# A nanobody against a helical face of a PadR-family protein

The target was the transcription regulator PadR C-terminal domain-containing protein from Pseudonocardia, or possibly one domain of it: MHPHRLEQLVASVPAGITDDQRSRLDAHVETADGCRARIERVRGDLRRALDGQGGDALDLACELDGLERVQQRVDGWLTALVDELSRARHSAHYGDGVPV

The starting binder was a nanobody (VHH): EVQLVESGGGLVKPGGSLRLSCAASGRTFSKSVNAWFRQAPGKEREFVSAILSNGNTIYADSVKGRFTISRDNAKNSLYLQMNSLRAEDTAVYYCAALRPIFSRGGFVRSLYWGQGTLVTVSS

Backbone model:
Amino acid sequence: MHPHRLEQLVASVPAGITDDQRSRLDAHVETADGCRARIERVRGDLRRALDGQGGDALDLACELDGLERVQQRVDGWLTALVDELSRARHSAHYGDGVPV
Amino acid sequence: EVQLVESGGGLVKPGGSLRLSCAASGRTFSKSVNAWFRQAPGKEREFVSAILSNGNTIYADSVKGRFTISRDNAKNSLYLQMNSLRAEDTAVYYCAALRPIFSRGGFVRSLYWGQGTLVTVSS
């Protein structure tokens, strides 16, 4: 996920989520950003391999293919979590006396 | 289990164009990495181009801007459009697809290869 889109998605999360919900969001955000950073590193290595500066271009292309598939899943999980948190906040404003 | 058949090679003058085709049987090209390699006489096979499962493309610097890889998932076919051909492009061109290999030491990947199609660029 592009860093700007990630920032917009996180900014859409309602205020007042629980500490546990915040911790889940932070873990998903960290995973999504780590995946993006790893993709950028592999792209750099691939560029060097295509310039004859070591590495195996096809192996790096296959690694990039796998990482881009993982990124799609991780970005999807983050999006689903943001949607869940939006619904949970709405439900949490349900009236006083809700049983635990 | 995968069979790859290249076609479209031939003799062409410098500056000319050719379109190579690779038909696959057994496995489909979708959701995989597919590639073109070439081998000139007395040289090792060299990477030419790849197309990723999401459609992103990769080119060796020697062919970038002149060659275009594409894939038609409906026809289970891989293509290489070669423009502005040069004498140094003369080689046997091979279509490649991934082959997973399991061994006692773990999981290894290698390539299925086609038989090749000869491209000769000469005046």

The site was largely helical. Target Leu46, Leu50, Ala57, Leu58, Ala61, Cys62 and Leu64 formed a nonpolar surface, bordered by charged residues including Arg43, Asp59, Asp65, Glu68 and Arg69. The binder covered the nonpolar part with Val33 of CDR1, Leu52 and Ile58 of CDR2, Leu98 and Leu111 of CDR3, and framework residues Phe37 and Phe47. Its Ser53, Asn54 and Asn56 hydrogen-bonded to the border.

Every structure and outcome here came from computational prediction, with no assay behind it. Each variant was compared with its parent, the best design up to that point. Numbering is sequential along each chain and follows no antibody scheme.

## The centre of the site, around target Cys62 and Asp65

Binder Val33 to Leu with Ser53 to Asn was predicted to bind more weakly. In the parent, Val33 rested against target Cys62 and Asp65, while Ser53 hydrogen-bonded to target Asp65 and Arg69. The variant could not be placed reliably on the target. Either larger side chain may have crowded the approach to Asp65.

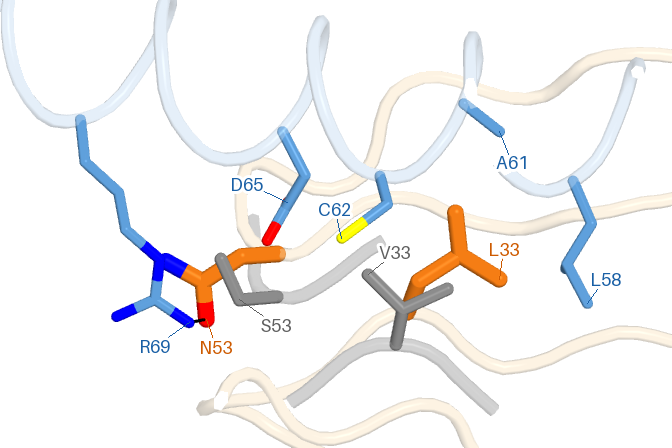
Val33 to Leu and Ser53 to Asn near target Cys62, Asp65 and Arg69, with old side chains gray, new ones orange and target residues blue. Dashes in these pictures mark polar contacts in a single prediction; only those that persist from model to model count as bonds in the text.

Changing binder Leu52 to Trp also weakened predicted binding. The leucine had lain against target Ala61, Leu64 and Asp65. No dependable pose emerged with tryptophan, whose rigid indole was perhaps too large for that space.

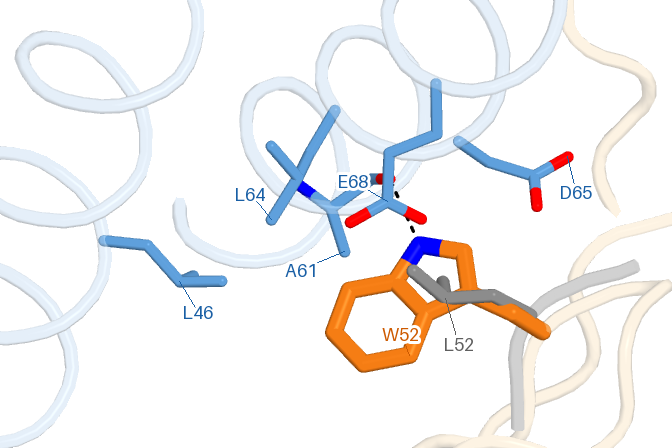
Leu52 to Trp beside target Ala61, Leu64 and Asp65.

Binder Ser32 to Glu with Leu52 to Tyr was likewise expected to bind more weakly. Ser32 had only grazed target Arg69, and the variant's position was uncertain. A ring replacing the well-packed leucine was a plausible cause, although the added charge could not be excluded.

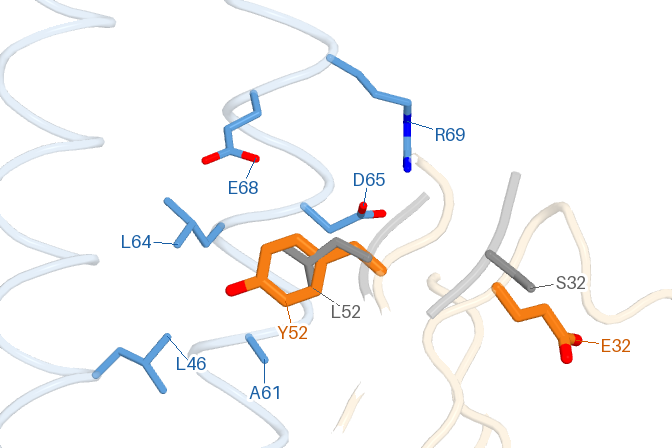
Leu52 to Tyr and Ser32 to Glu with target Ala61, Leu64, Asp65 and Arg69.

Binder Lys31 to Tyr with Leu98 to Met left predicted binding about the same. Position 31 exchanged a backbone hydrogen bond to target Arg69 for a glancing contact, while Met98 kept the contact with target Cys62 and also reached target Leu58. The effects may have cancelled, or both may have been small. Neither mutation was kept.

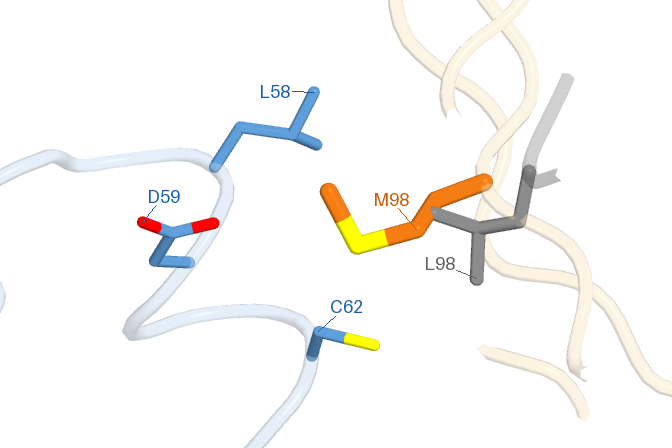
Leu98 to Met near target Leu58, Asp59 and Cys62.

Weaker binding was predicted for binder Val33 to Ala with Leu52 to Phe. Both original residues had packed at the centre of the site, and their replacements gave no trustworthy pose. Alanine may have left a gap, or phenylalanine may have fitted poorly, as the other rings seemed to. The starting design remained the parent.

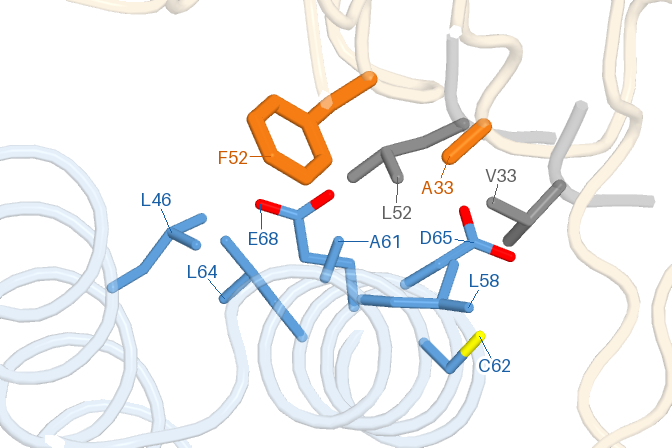
Leu52 to Phe and Val33 to Ala with target Ala61, Cys62, Leu64 and Asp65.

## The charged border and the adjoining packing

Binder Asn56 to Glu with Pro100 to Lys was predicted to bind far more tightly, and this variant became the parent. Asn56 had hydrogen-bonded to target Glu68. Glu56 instead formed a salt bridge with target Arg43, despite the like charge of Glu68 nearby. In CDR3, Lys100 leaned on target Cys62, whereas proline had made no lasting contact. Both the ion pair and the added packing could have helped, but their shares were not separated.

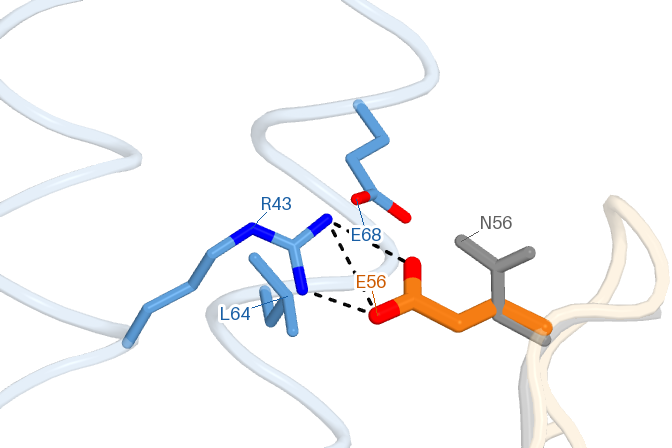
Asn56 to Glu with target Arg43, Leu64 and Glu68.

With binder Ser53 to Trp and Ile58 to Trp, predicted binding became far weaker. Trp53 kept the backbone hydrogen bond to target Asp65 and lay against Arg69, but serine's side-chain bonds to both were lost. Ile58 had touched target Leu46, Leu50 and Ala61. Trp58 kept the two leucines, gave up Ala61 and spread onto target Arg43, Arg47 and Leu64. Broader contact apparently could not make up for lost hydrogen bonds or a poorer fit.

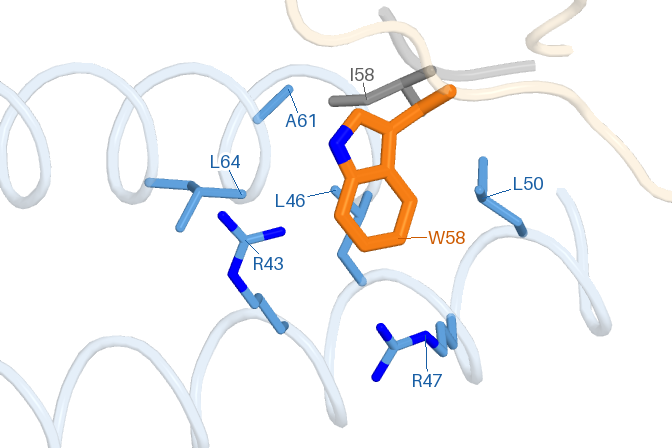
Ile58 to Trp among target Arg43, Leu46, Arg47, Leu50 and Leu64.

Binder Val33 to Thr, made alone, was predicted to bind far more weakly. Valine packed against target Asp65 in this parent, and the variant had no reliable pose. Since the two side chains are similar in size, the cost may have come from burying a hydroxyl that found no good partner in this background.

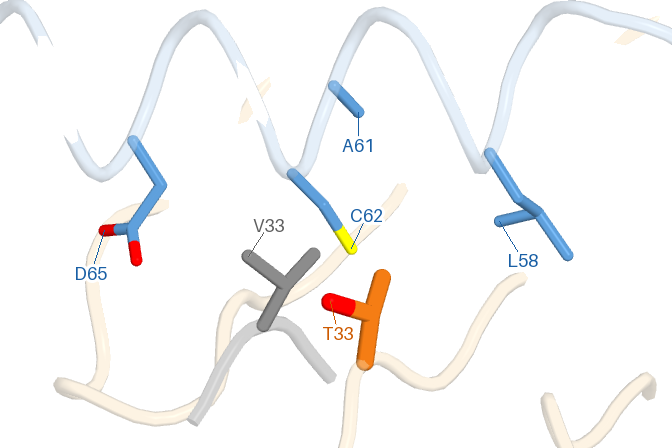
Val33 to Thr near target Ala61, Cys62 and Asp65.

Binder Ser53 to Ile with Glu56 to Asn produced a large fall in predicted affinity. These mutations removed the hydroxyl that bonded to target Asp65 and Arg69 and the charge that paired with target Arg43. Either loss could have mattered, but the modelled complex was too uncertain to interpret.

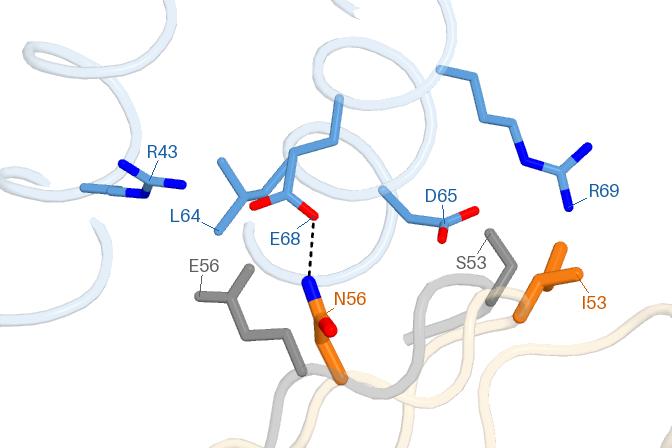
Ser53 to Ile and Glu56 to Asn with target Arg43, Asp65, Glu68 and Arg69.

Much weaker binding was also computed for binder Leu52 to Gly with Tyr59 to Phe. Leu52 had covered target Leu64 and Asp65, while Tyr59 merely brushed target Leu50. No convincing pose remained. Glycine, which removes the side chain and loosens the backbone, was the likelier cause, though it was not tested alone.

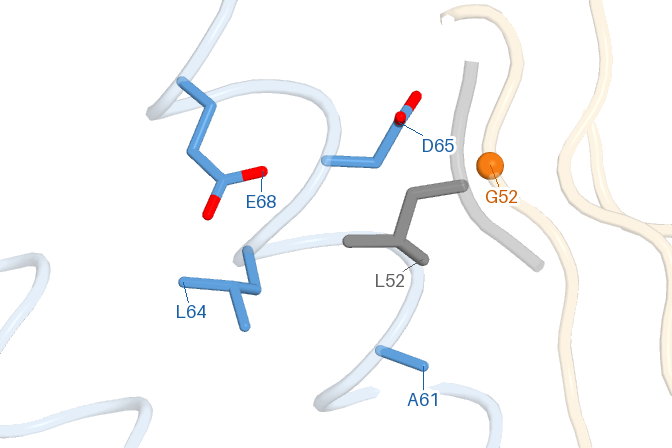
Leu52 to Gly beside target Ala61, Leu64 and Asp65.

Binder Glu56 to Lys with Ile58 to Phe was predicted to bind more weakly. The charge reversal moved the salt bridge to target Glu68 and set a positive charge beside target Arg43. Phe58 retained target Leu46 and Leu50 but traded Ala61 for Leu64, and binder Asp61 gained a backbone hydrogen bond with target Leu50. Arg43 may have been the better ionic partner, or the ring a poorer fit.

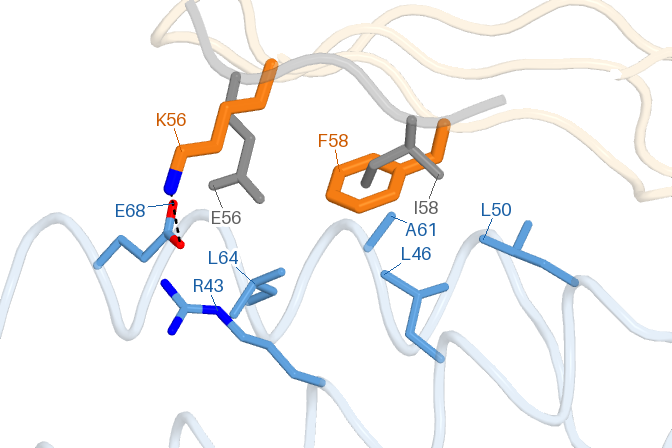
Ile58 to Phe and Glu56 to Lys with target Arg43, Leu46, Leu50, Leu64 and Glu68.

Binder Ser53 to Thr tightened predicted binding and was carried forward. Threonine preserved the backbone and side-chain hydrogen bonds to target Asp65 and added packing against it, although the bond to target Arg69 was absent from this model. Its extra methyl group probably improved the fit while leaving the hydroxyl in place.

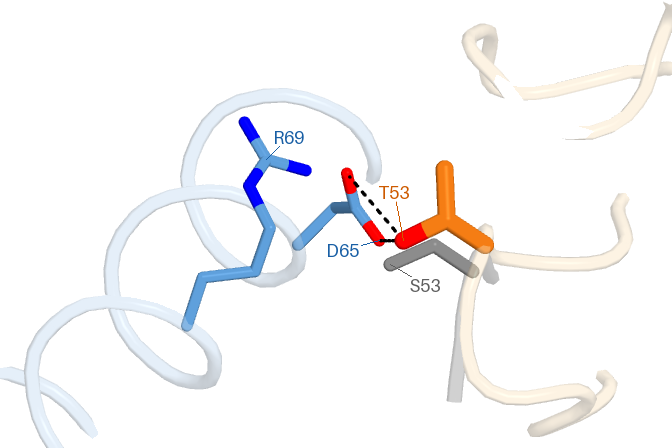
Ser53 to Thr with target Asp65 and Arg69.

## CDR3 and the nonpolar surface

Binder Phe107 to Leu made no appreciable difference to predicted binding. Neither residue touched the target consistently. A salt bridge appeared between binder Lys100 and target Asp59 without evident benefit, and the parent was retained.

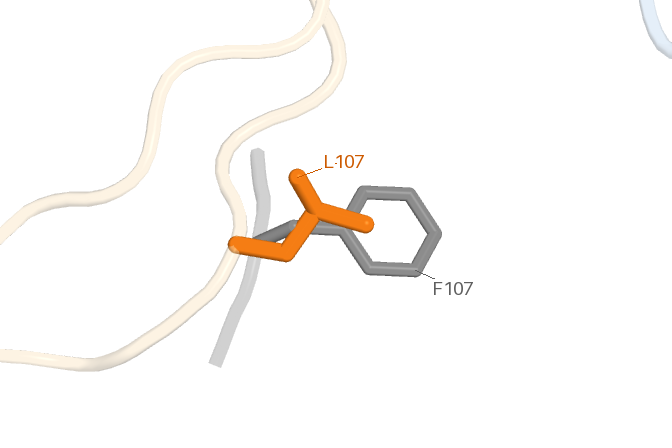
Phe107 to Leu, with no target residue near enough to be drawn.

Binder Leu111 to Trp was expected to bind far more weakly. Leucine had scarcely reached target Leu58 in this parent. Tryptophan packed against target Leu58 and Cys62, but the binder adopted a different pose, suggesting that the indole did not fit the earlier arrangement.

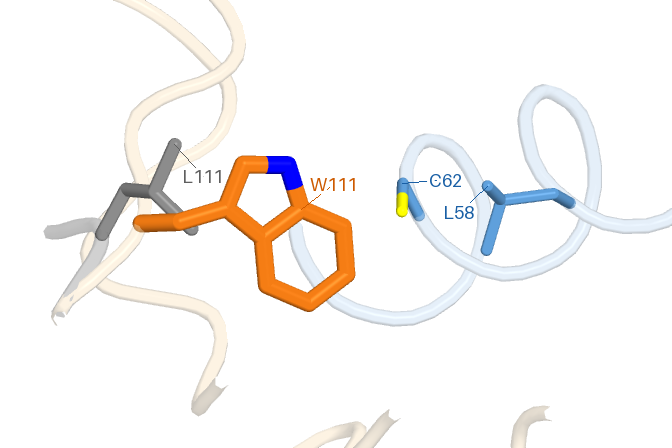
Leu111 to Trp near target Leu58 and Cys62, with the old binder overlaid on the new pose.

Predicted affinity was essentially unchanged by binder Ile58 to His with Ser110 to Leu, and the pair was not kept. His58 held target Leu46 and Leu50 but lost Ala61, while position 110 made no stable contact in either form. Binder Phe47 gained packing with target Leu58, and binder Asp61 a backbone hydrogen bond with target Leu50, which may have compensated.

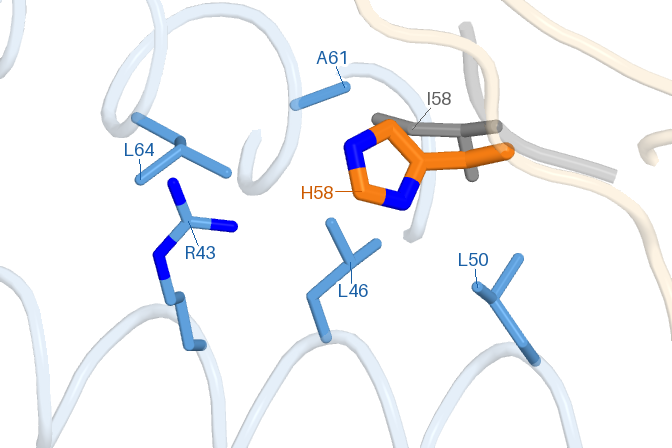
Ile58 to His with target Leu46, Leu50 and Ala61.

Binder Val33 to Thr with Asn34 to Leu was predicted to bind more tightly, and both mutations were kept. Valine had packed against target Ala61, Cys62 and Asp65. Threonine retained the first two contacts and hydrogen-bonded to Asp65. Position 34 made no persistent target contact before or after, but binder Ala35 now met target Leu58, and binder Lys100 paired with target Asp59. Because Thr33 had been strongly unfavorable earlier, its effect seemed to depend on context: Leu34, the inherited Thr53, or both may have helped position its hydroxyl.

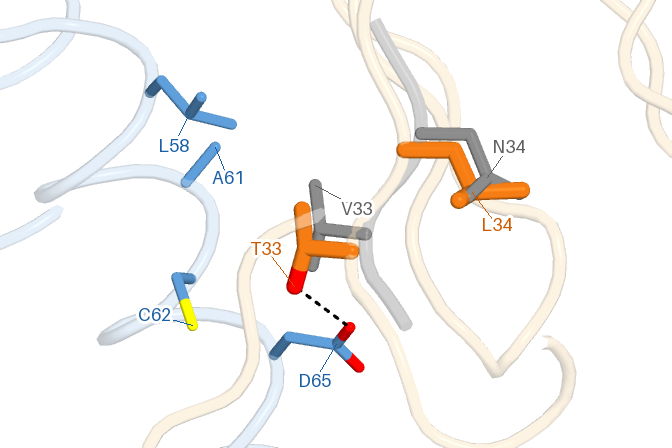
Val33 to Thr and Asn34 to Leu with target Leu58, Ala61, Cys62 and Asp65.

## The interface as a whole

The best design carried Val33 to Thr, Asn34 to Leu, Ser53 to Thr, Asn56 to Glu and Pro100 to Lys: EVQLVESGGGLVKPGGSLRLSCAASGRTFSKSTLAWFRQAPGKEREFVSAILTNGETIYADSVKGRFTISRDNAKNSLYLQMNSLRAEDTAVYYCAALRKIFSRGGFVRSLYWGQGTLVTVSS

Its interface was modelled with confidence, and it was predicted to bind far more tightly than the starting nanobody.

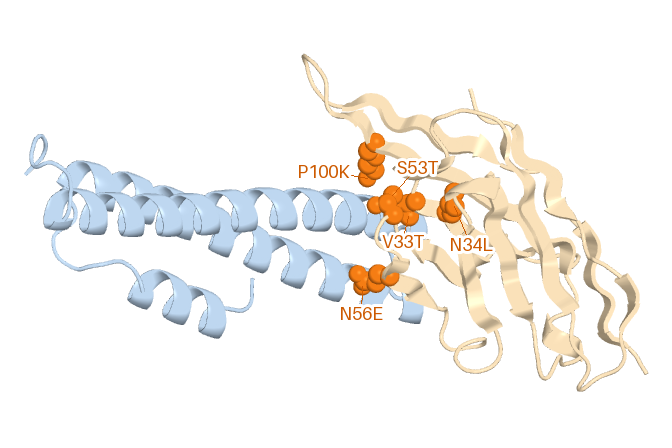
The final complex, with the target pale blue, the binder pale orange and side chains that differ from the start shown as orange spheres.

The predictions favored close nonpolar cover of the helical surface: binder Leu52 on target Leu64, binder Ile58 and Phe47 around target Leu50, and binder Phe37 and Leu98 on target Leu58. At the border, they favored a small hydroxyl-bearing residue at binder position 53, preferably threonine, facing target Asp65. Binder Glu56 and Lys100, favored as a pair, ultimately matched the opposite charges of target Arg43 and Asp59. Binder position 33 suited a small branched side chain, with threonine favored only in the presence of Leu34 and Thr53.

The predictions argued against tryptophan at binder positions 52 and 111. They also disfavored variants with other rings or glycine at 52, no hydroxyl at 53, lysine at 56, or phenylalanine or tryptophan at 58, although each of these carried a second mutation. Modest side chains with matched polar partners generally fared better on this surface than added bulk.